Client: What surface does this antibody Fv cover?

Consultant: It covers a loop on a DUF2577 domain-containing protein from Bacillaceae, along with hydrophobic side chains on neighbouring strands and a few acidic groups. However plausible, all structures and binding effects here are predictions, not measurements.

Client: The target sequence is: MSRLEGNGASRFIQLMQQHGHNKDIDIIVGTITAAPPDIKLRLPGDNFDLDKDDVIVADKVAQELAEGDAVIVLIANNEQQYYIIDKAVTY

The starting design is: VH: QVQLKESGPDLVQPSQTLSLTCTVSGFSVTDLAVHWVRQPPGKGLEWVGTLKSYGATLYNSALKSRLSISRDTSKNQVFLKLSSLETEDTAMYYCTRGGEGESLVHVFGYWGQGTSVTVSS VL: DIQMTQTTSSLSASLGDRVTFSCRASQDIKKYLNWYQQKPDGTVKLLIFYASSLHSGVPSRFSGSGSGTDYSLTIANLEQEDFATYFCQQDGSRQLTFGSGTKLEIK

Modelled complex:
């Protein structure tokens, strides 16, 4: 196993990769439809939002989320939790 | 052709865990959502839960503490586990495929034939 | 949670008749309303999605309408194969819910 390096977000991703090797983890881009603390998240294909009971937000990005932001979401197979780890941009 | 087929035990005892398999063909479980729906004898249809193409799950709130939905993408199978069974869990269990396209994930476009499960001591 | 109400539990009709099924949501579901047919043998098929869109392979004698909280399924010119139970289902909220169903019986 490679050692963990980098800042907090990078180390969090490395931990998810190490533990995720034992089960399927999927990555998807979602949209913030309401900012924290009453966060709402829209996933592709849904006609409804997920709310704070469905999501866990990386601490360092939580204060920076705003309505309309695209976010990187990790989803572990067999789990109901949606992990928002950072904002997303495409160029 | 799109096909879904449910399989599993037809008789289980209270307090045990129900394990059902949905085997699909004609599409990949990584491309389209699969849902579980049940129907108690003489009653209507009840949504149990959903496994989306990207691995996310949504569970009926009444069942979520006892429910686990998972998949094996290499075998193109979706699994239902329902723990702490009660007689009220007796039902016909169906798996269904979601629709193709945006806004159609939770439209139950194709259905399996169903598998009957009886929970009795 | 959004409750879906199908007040009529059964309808009786003859071959060739026109029948209409009603479905009411407890709050606005923005046409995220689907209709299913369940045959007596337990076979279930999608008929209509998004309130009025006909699913592939469904005969044109089936049609759907409605908006807001009130929705309808209509079958024109009933055929023998149409005697079944009809369910509505909403997909506009996280908790997916069905109506209780309306059984169509031959008169």
């Amino acid at each position: 196993m490679s050692r963990l390096e980098g800042n907090g977000a990078s180390r969090f991703i490395q931990l998810m990769q190490q533990h995720g090797h034992n089960k399927d983890i999927d990555i998807i881009v979602g949209t913030i439809t309401a900012a924290p603390p009453d966060i709402k998240l829209r996933l592709p294909g849904d006609n409804f939002d997920l709310d704070k009971d469905d999501v866990i937000v990386a601490d360092k990005v939580a204060q920076e989320l705003a309505e309309g932001d695209a976010v990187i979401v990790l989803i572990a197979n067999n789990e109901q939790q949606y992990y928002i780890i950072d904002k997303a941009v495409t160029y | 052709q799109v096909q879904l087929k449910e399989s599993g035990p037809d008789l289980v005892q209270p307090s045990q865990t129900l394990s059902l398999t949905c085997t699909v063909s004609g599409f990949s479980v990584t491309d389209l959502a699969v849902h579980w729906v049940r129907q108690p004898p003489g009653k209507g249809l009840e949504w149990v839960g959903t496994l989306k193409s990207y691995g996310a799950t949504l569970y009926n709130s009444a069942l979520k503490s006892r429910l686990s939905i998972s998949r094996d993408t290499s075998k193109n199978q979706v699994f239902l586990k329902l723990s702490s069974l009660e007689t009220e869990d007796t039902a016909m269990y169906y798996c269904t495929r979601g629709g193709e396209g945006e806004s159609l994930v939770h439209v139950f476009g194709y259905w399996g034939q169903g598998t009957s499960v009886t929970v009795s001591s | 949670d959004i409750q879906m109400t199908q007040t009529t539990s059964s309808l009786s009709a003859s071959l060739g008749d026109r029948v209409t099924f009603s479905c009411r949501a407890s709050q606005d579901i923005k046409k995220y309303l689907n209709w299913y047919q369940q045959k007596p043998d337990g076979t279930v098929k999608l008929l209509i999605f998004y309130a009025s869109s006909l699913h592939s392979g469904v005969p044109s004698r089936f049609s759907g309408s409605g908006s807001g909280t009130d929705y309808s399924l209509t079958i024109a010119n009933l055929e023998q194969e149409d005697f079944a139970t009809y369910f509505c289902q909403q997909d506009g909220s996280r908790q997916l819910t069905f109506g209780s169903g309306t059984k169509l019986e031959i008169k």

Consultant: Numbering runs sequentially along each chain. Binder residues are marked VH or VL; unmarked ones belong to the target.

Client: VL Asp91 hydrogen-bonds to Asn47, while VL Arg94 rests on Phe48 and forms a salt bridge with Asp54. Is the interaction likely to be reinforced by VL D91S/R94F?

Consultant: No, likely undermined. No reliable binding arrangement emerges. Phenylalanine cannot form the salt bridge, which may contribute, but either substitution could be responsible. The starting design remains the template, meaning the best so far, on which each variant is built.

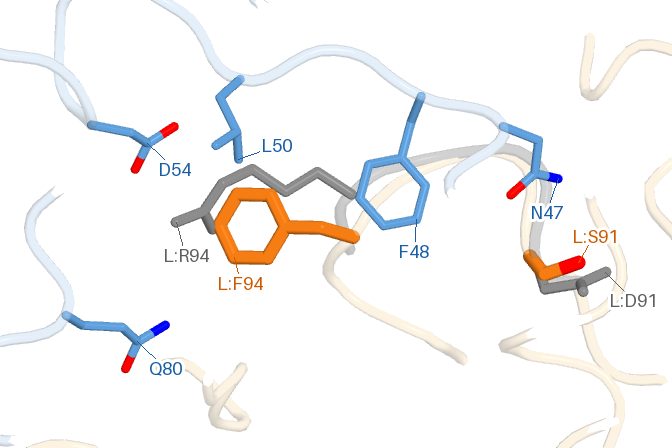
VL D91S/R94F near Asn47, Phe48 and Asp54, with old side chains gray, new ones orange and target residues blue. Dashes in these pictures mark polar contacts in a single prediction; some don't hold up in repeat predictions, and the text doesn't count them.

Client: VH Val105 lies against Gly45, and VL Ser93 grazes Phe48. Suppose VH V105R and VL S93G were present. Would this become a poorer binder?

Consultant: No, a better one by prediction, and it becomes the template. Both positions keep their contacts. Elsewhere, VH Glu102 gains a hydrogen bond to the Gly45 backbone and VH Thr57 one to Gln80, while contacts with Tyr82 and the VH Arg71 salt bridge to Asp26 disappear. The benefit may be indirect.

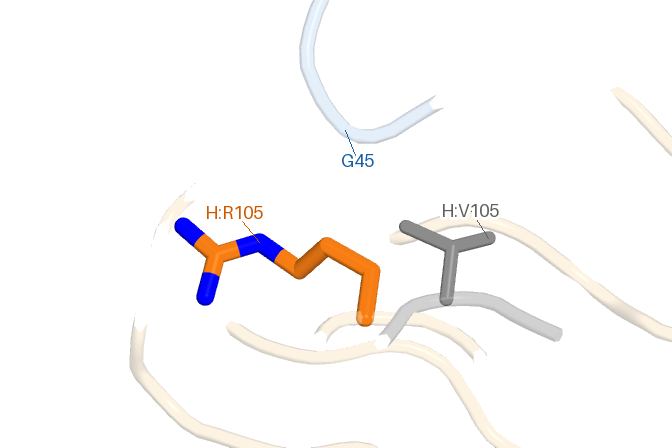
VH V105R beside Gly45.

Client: VH Ala56 sits against Ile75, and VH His106 hydrogen-bonds to Asp46. Should I expect VH A56S/H106N to leave binding intact, or change it?

Consultant: Expect a large change for the worse. The variant cannot be placed reliably on the target. Serine brings a hydroxyl to a hydrophobic contact, and the shorter asparagine may not reach Asp46.

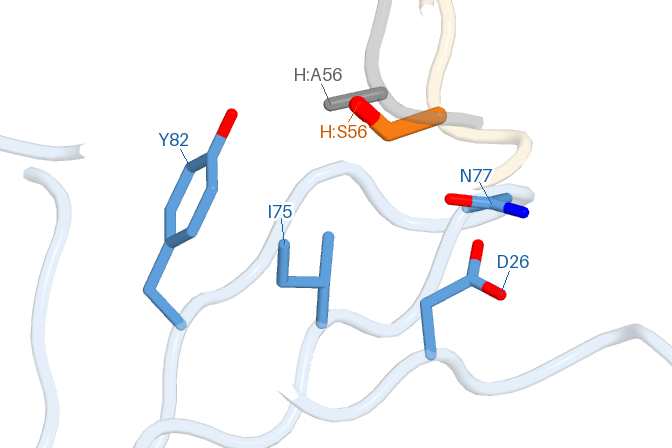
VH A56S near Ile75 and Tyr82.

Client: VH Ala33 has no stable contact, VH Tyr59 brushes Gln80, and VL Gly92 brushes Asn47 and Phe48. How would VH A33F/Y59H with VL G92L change the interaction?

Consultant: It is predicted to strengthen it, so all three carry forward. VH Phe33 now meets Gly45, VL Leu92 meets Asn47, and VH His59 stays marginal. The VH Arg71 salt bridge returns, though VL Asp91 keeps only its backbone bond to Asn47. The larger hydrophobic side chains plausibly fill space around the target loop.

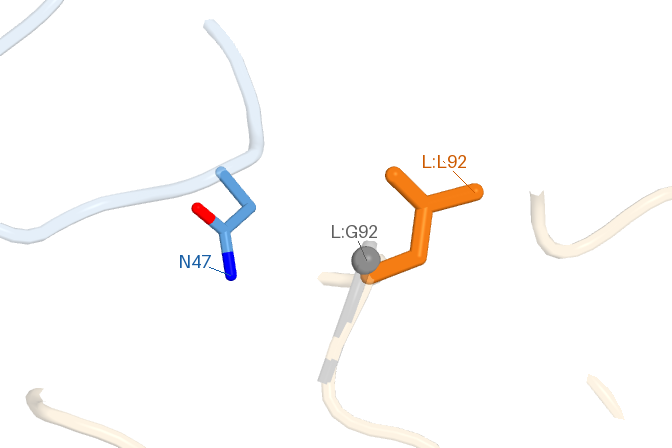
VL G92L beside Asn47.

Client: VH Lys52 pairs with Asp46. VH Tyr54 nestles among Ile28, Leu43, Pro44 and Ile75 and hydrogen-bonds to the Pro44 backbone. VL Leu92 touches Asn47. Is binding likely to be reinforced by VH K52T/Y54F with VL L92R?

Consultant: No, likely undermined severely, with no dependable structure for the complex. Threonine lacks the charge that pairs with Asp46, and phenylalanine lacks tyrosine's hydroxyl, so two polar anchors may vanish together.

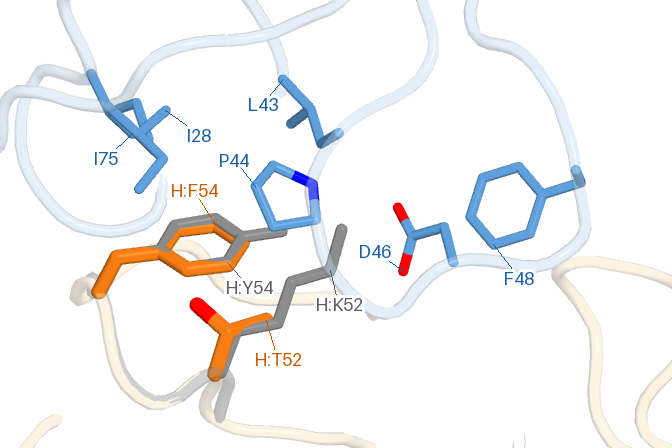
VH K52T/Y54F laid onto the template's pose, near Ile28, Pro44, Asp46 and Ile75.

Client: VH Tyr54 occupies that hydrophobic patch, with VH Ala56 against Ile75 and Tyr82. Suppose VH Y54W/A56T were present. Would the binder be poorer?

Consultant: Yes, far poorer in the prediction. Tryptophan reaches Asp26 but loses Leu43 and the Pro44 hydrogen bond. Threonine keeps only Ile75, and the VH Arg71 salt bridge goes. The added bulk seems to fit badly.

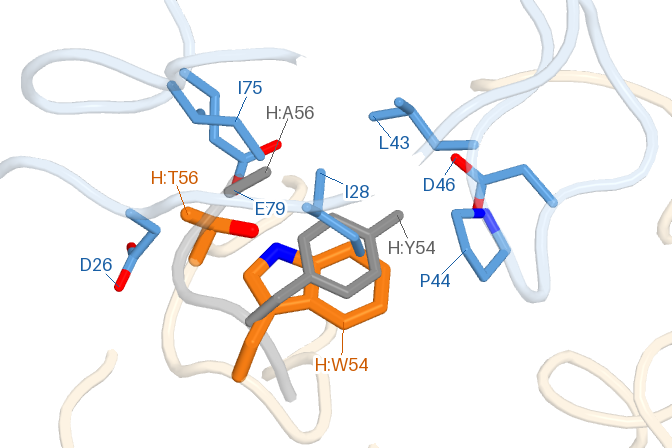
VH Y54W/A56T near Asp26, Ile28, Leu43, Pro44 and Ile75.

Client: VH His106 bonds to Asp46, VH Ser103 grazes Asn47, and VL Tyr32 and VL Leu92 lie against Asn47. Should VH S103D/H106N with VL Y32K/L92H leave binding intact, or change it?

Consultant: Change it, much for the worse as modelled. The histidine's bond to Asp46 is gone. VH Asp103 and VL Lys32 make no lasting contact, and the other two make only glancing ones. The hold on the loop probably loosens from several sides.

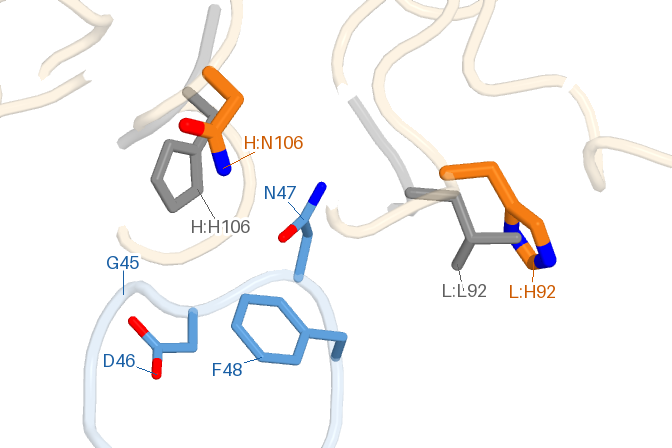
VH H106N and VL L92H near Gly45, Asp46, Asn47 and Phe48.

Client: VH Phe33 covers Gly45, the VL Asp91 backbone bonds to Asn47, and VL Leu92 leans on Asn47. How would VH F33Y with VL D91E/L92M change the interaction?

Consultant: It is predicted to weaken it greatly. There is no trustworthy pose, so contacts cannot explain why such conservative substitutions cost so much.

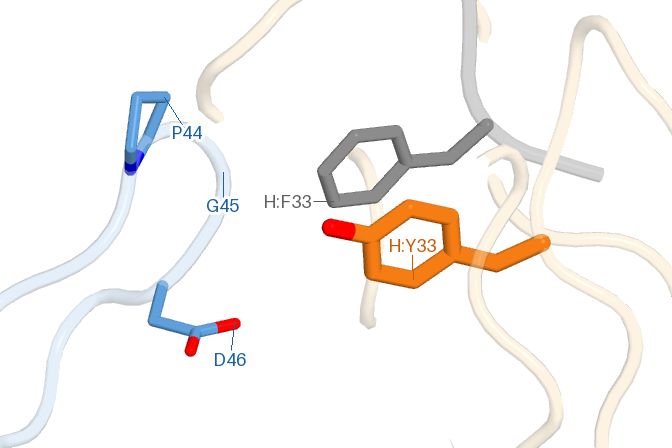
VH F33Y near Pro44, Gly45 and Asp46.

Client: VH Phe33 and VH Arg105 both contact Gly45. Is the interaction likely to be reinforced by VH F33L/R105M?

Consultant: No, likely undermined badly. Methionine still reaches Gly45, but leucine does not, and VH Tyr54 trades its Pro44 contacts for Asp26. Glycine leaves its backbone exposed, and a flat ring may cover it better than a branched side chain.

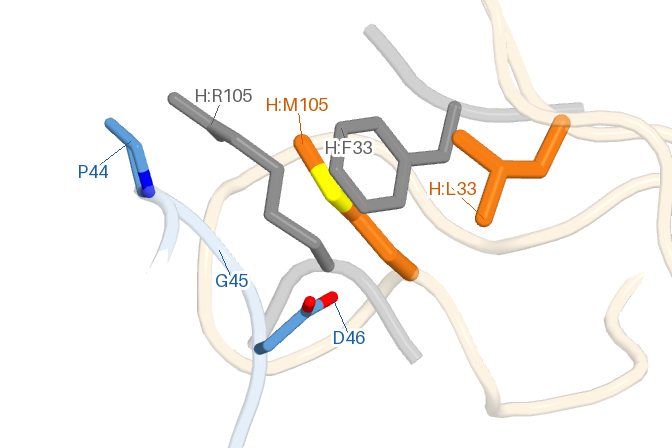
VH F33L/R105M near Pro44, Gly45 and Asp46.

Client: The VH Thr57 backbone bonds to Gln80, VH Arg105 touches Gly45, and VL Arg94 engages Phe48 and Asp54. Suppose VH T57V/R105Y and VL R94V were present. Would the binder be poorer?

Consultant: Yes, it is expected to be much poorer. Contacts with Gln80, Gly45 and Phe48 persist, and some grow. However, the Asp54 salt bridge goes, and VH Glu102 releases Pro44 and Gly45. Extra packing apparently cannot repay those losses.

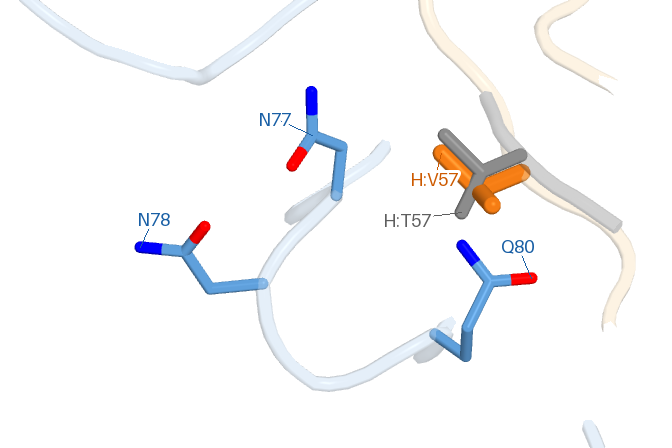
VH T57V near Asn77, Asn78 and Gln80.

Client: VH Lys52 pairs with Asp46, VH Arg105 touches Gly45, and VL Gly93 skims Phe48. Should I expect VH K52Y/R105G with VL G93S to leave binding intact, or change it?

Consultant: Expect it to stay about intact; the template is unchanged. Tyrosine lies against Asp46 and hydrogen-bonds to it, glycine bonds backbone to backbone with Gly45, and serine still skims Phe48. These bonds, with new ones to Gln80 and Asn47, may offset the lost salt bridge.

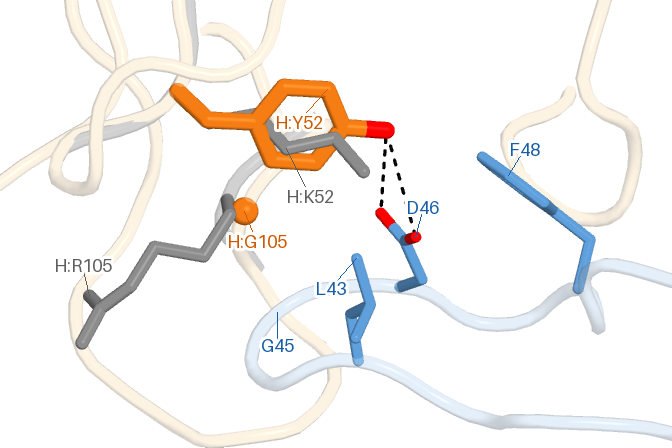
VH K52Y/R105G near Gly45 and Asp46.

Client: VH Glu102 touches Pro44 and bonds to the Gly45 backbone. VH Phe33 covers Gly45, VH Tyr54 fills its patch, and VL Leu92 meets Asn47. How would VH F33L/Y54L/E102R with VL L92T change the interaction?

Consultant: It would weaken it sharply, by prediction, leaving the binding geometry uncertain. Removing two rings and reversing a charge around Pro44 and Gly45 is a likely cause, though the effects cannot be separated.

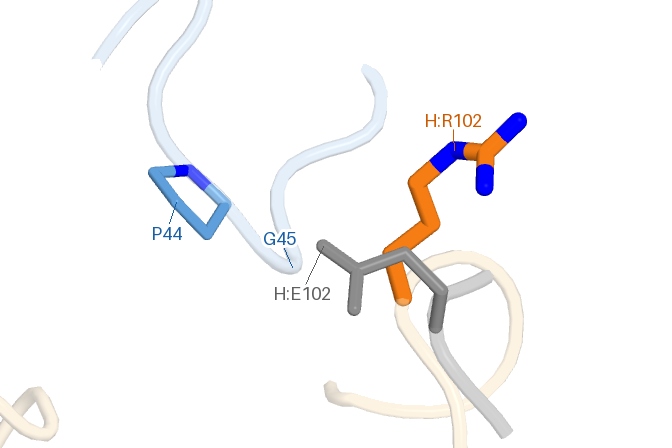
VH E102R laid onto the template's pose, beside Pro44 and Gly45.

Client: VH Gly55 grazes Asp26, while VH Tyr54, VH Glu102 and VL Leu92 hold the loop as just described. Is binding likely to be reinforced by VH Y54S/G55S/E102R with VL L92V?

Consultant: No, likely undermined heavily, again without a settled pose. Serine is probably too small for the hydrophobic patch, and the charge reversal may add to the cost.

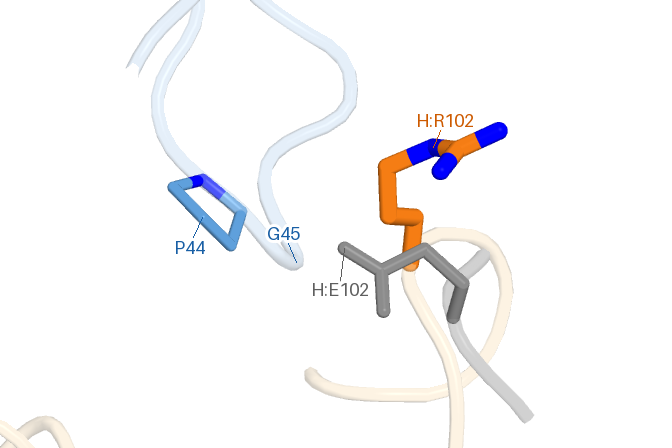
VH E102R near Pro44 and Gly45, with this variant overlaid on the template's pose.

Client: VH Ala56 contacts Ile75 and Tyr82, VH Leu58 contacts Phe48, and VH Ser103 brushes Asn47. Suppose VH A56M/L58N/S103Q were present. Would the binder be poorer?

Consultant: Yes, poorer as computed. VH Gln103 gains a backbone bond to Asn47, but VH Asn58 leaves Phe48. Methionine spreads over Asp26, Ile28 and Ile75, while VH Tyr54 loses Leu43 and Ile75, suggesting that the two compete for room.

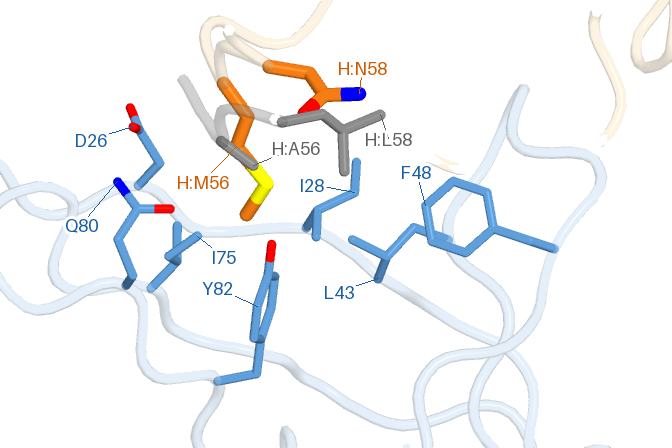
VH A56M/L58N near Asp26, Ile28, Phe48 and Ile75.

Client: VH Gly99 and VL Lys30 have no stable contact. VL Tyr32 rests on Asn47, and the VL Asp91 backbone bonds to it. Should VH G99L with VL K30D/Y32H/D91N leave binding intact, or change it?

Consultant: Change it, for the better by prediction, making this the template. VL His32 and VL Asn91 preserve the Asn47 contacts, and the other two still make no stable ones. The contacts do not explain the gain.

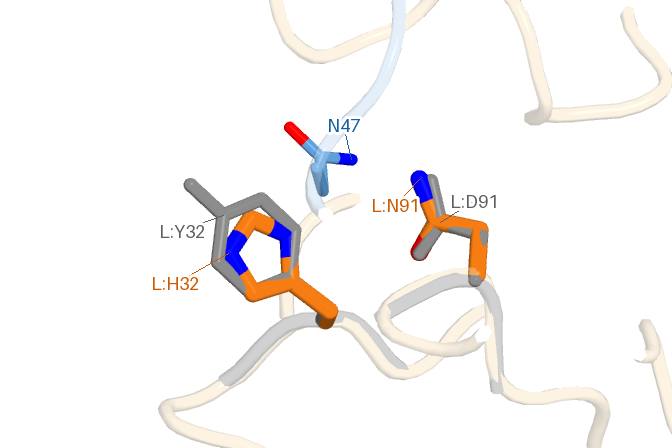
VL Y32H/D91N beside Asn47.

Client: Which design is best overall?

Consultant: That one, with a confidently modelled interface and far better predicted binding than the start. It carries VH A33F/Y59H/G99L/V105R and VL K30D/Y32H/D91N/G92L/S93G.

Its sequence is: VH: QVQLKESGPDLVQPSQTLSLTCTVSGFSVTDLFVHWVRQPPGKGLEWVGTLKSYGATLHNSALKSRLSISRDTSKNQVFLKLSSLETEDTAMYYCTRGLEGESLRHVFGYWGQGTSVTVSS VL: DIQMTQTTSSLSASLGDRVTFSCRASQDIDKHLNWYQQKPDGTVKLLIFYASSLHSGVPSRFSGSGSGTDYSLTIANLEQEDFATYFCQQNLGRQLTFGSGTKLEIK

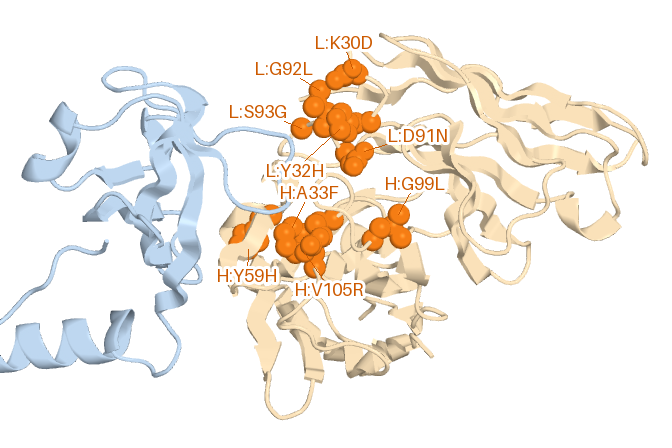
The final complex, with the target pale blue, the binder pale orange and side chains that differ from the start as orange spheres.

Client: What does this target want from a binder?

Consultant: Substitutions always come in groups here, so individual preferences are inferences. The predictions favor enclosing the loop from Leu43 to Phe48. VH Tyr54 offers a ring to the hydrophobic patch and a hydrogen bond to Pro44, with small VH Ala56 leaving it room. VH Phe33 and VH Glu102 hold Gly45, which VH Arg105 also touches, though several side chains can make that contact.

Asp46 suits hydrogen-bond donors: VH His106 and VH Lys52, where tyrosine may also serve. Asn47 takes backbone bonds from VH Ser103 and VL Asn91, plus packing from VL His32; leucine is the favored choice nearby at VL 92. Phe48 suits hydrophobic VH Leu58 and the long side chain of VL Arg94, whose charge pairs with Asp54. VH Thr57 adds a bond to Gln80.

The predictions argue against replacing or crowding VH Tyr54, exchanging VH Phe33, shortening VH His106, reversing the charge of VH Glu102, or trading the VL Arg94 salt bridge for hydrophobic contact alone.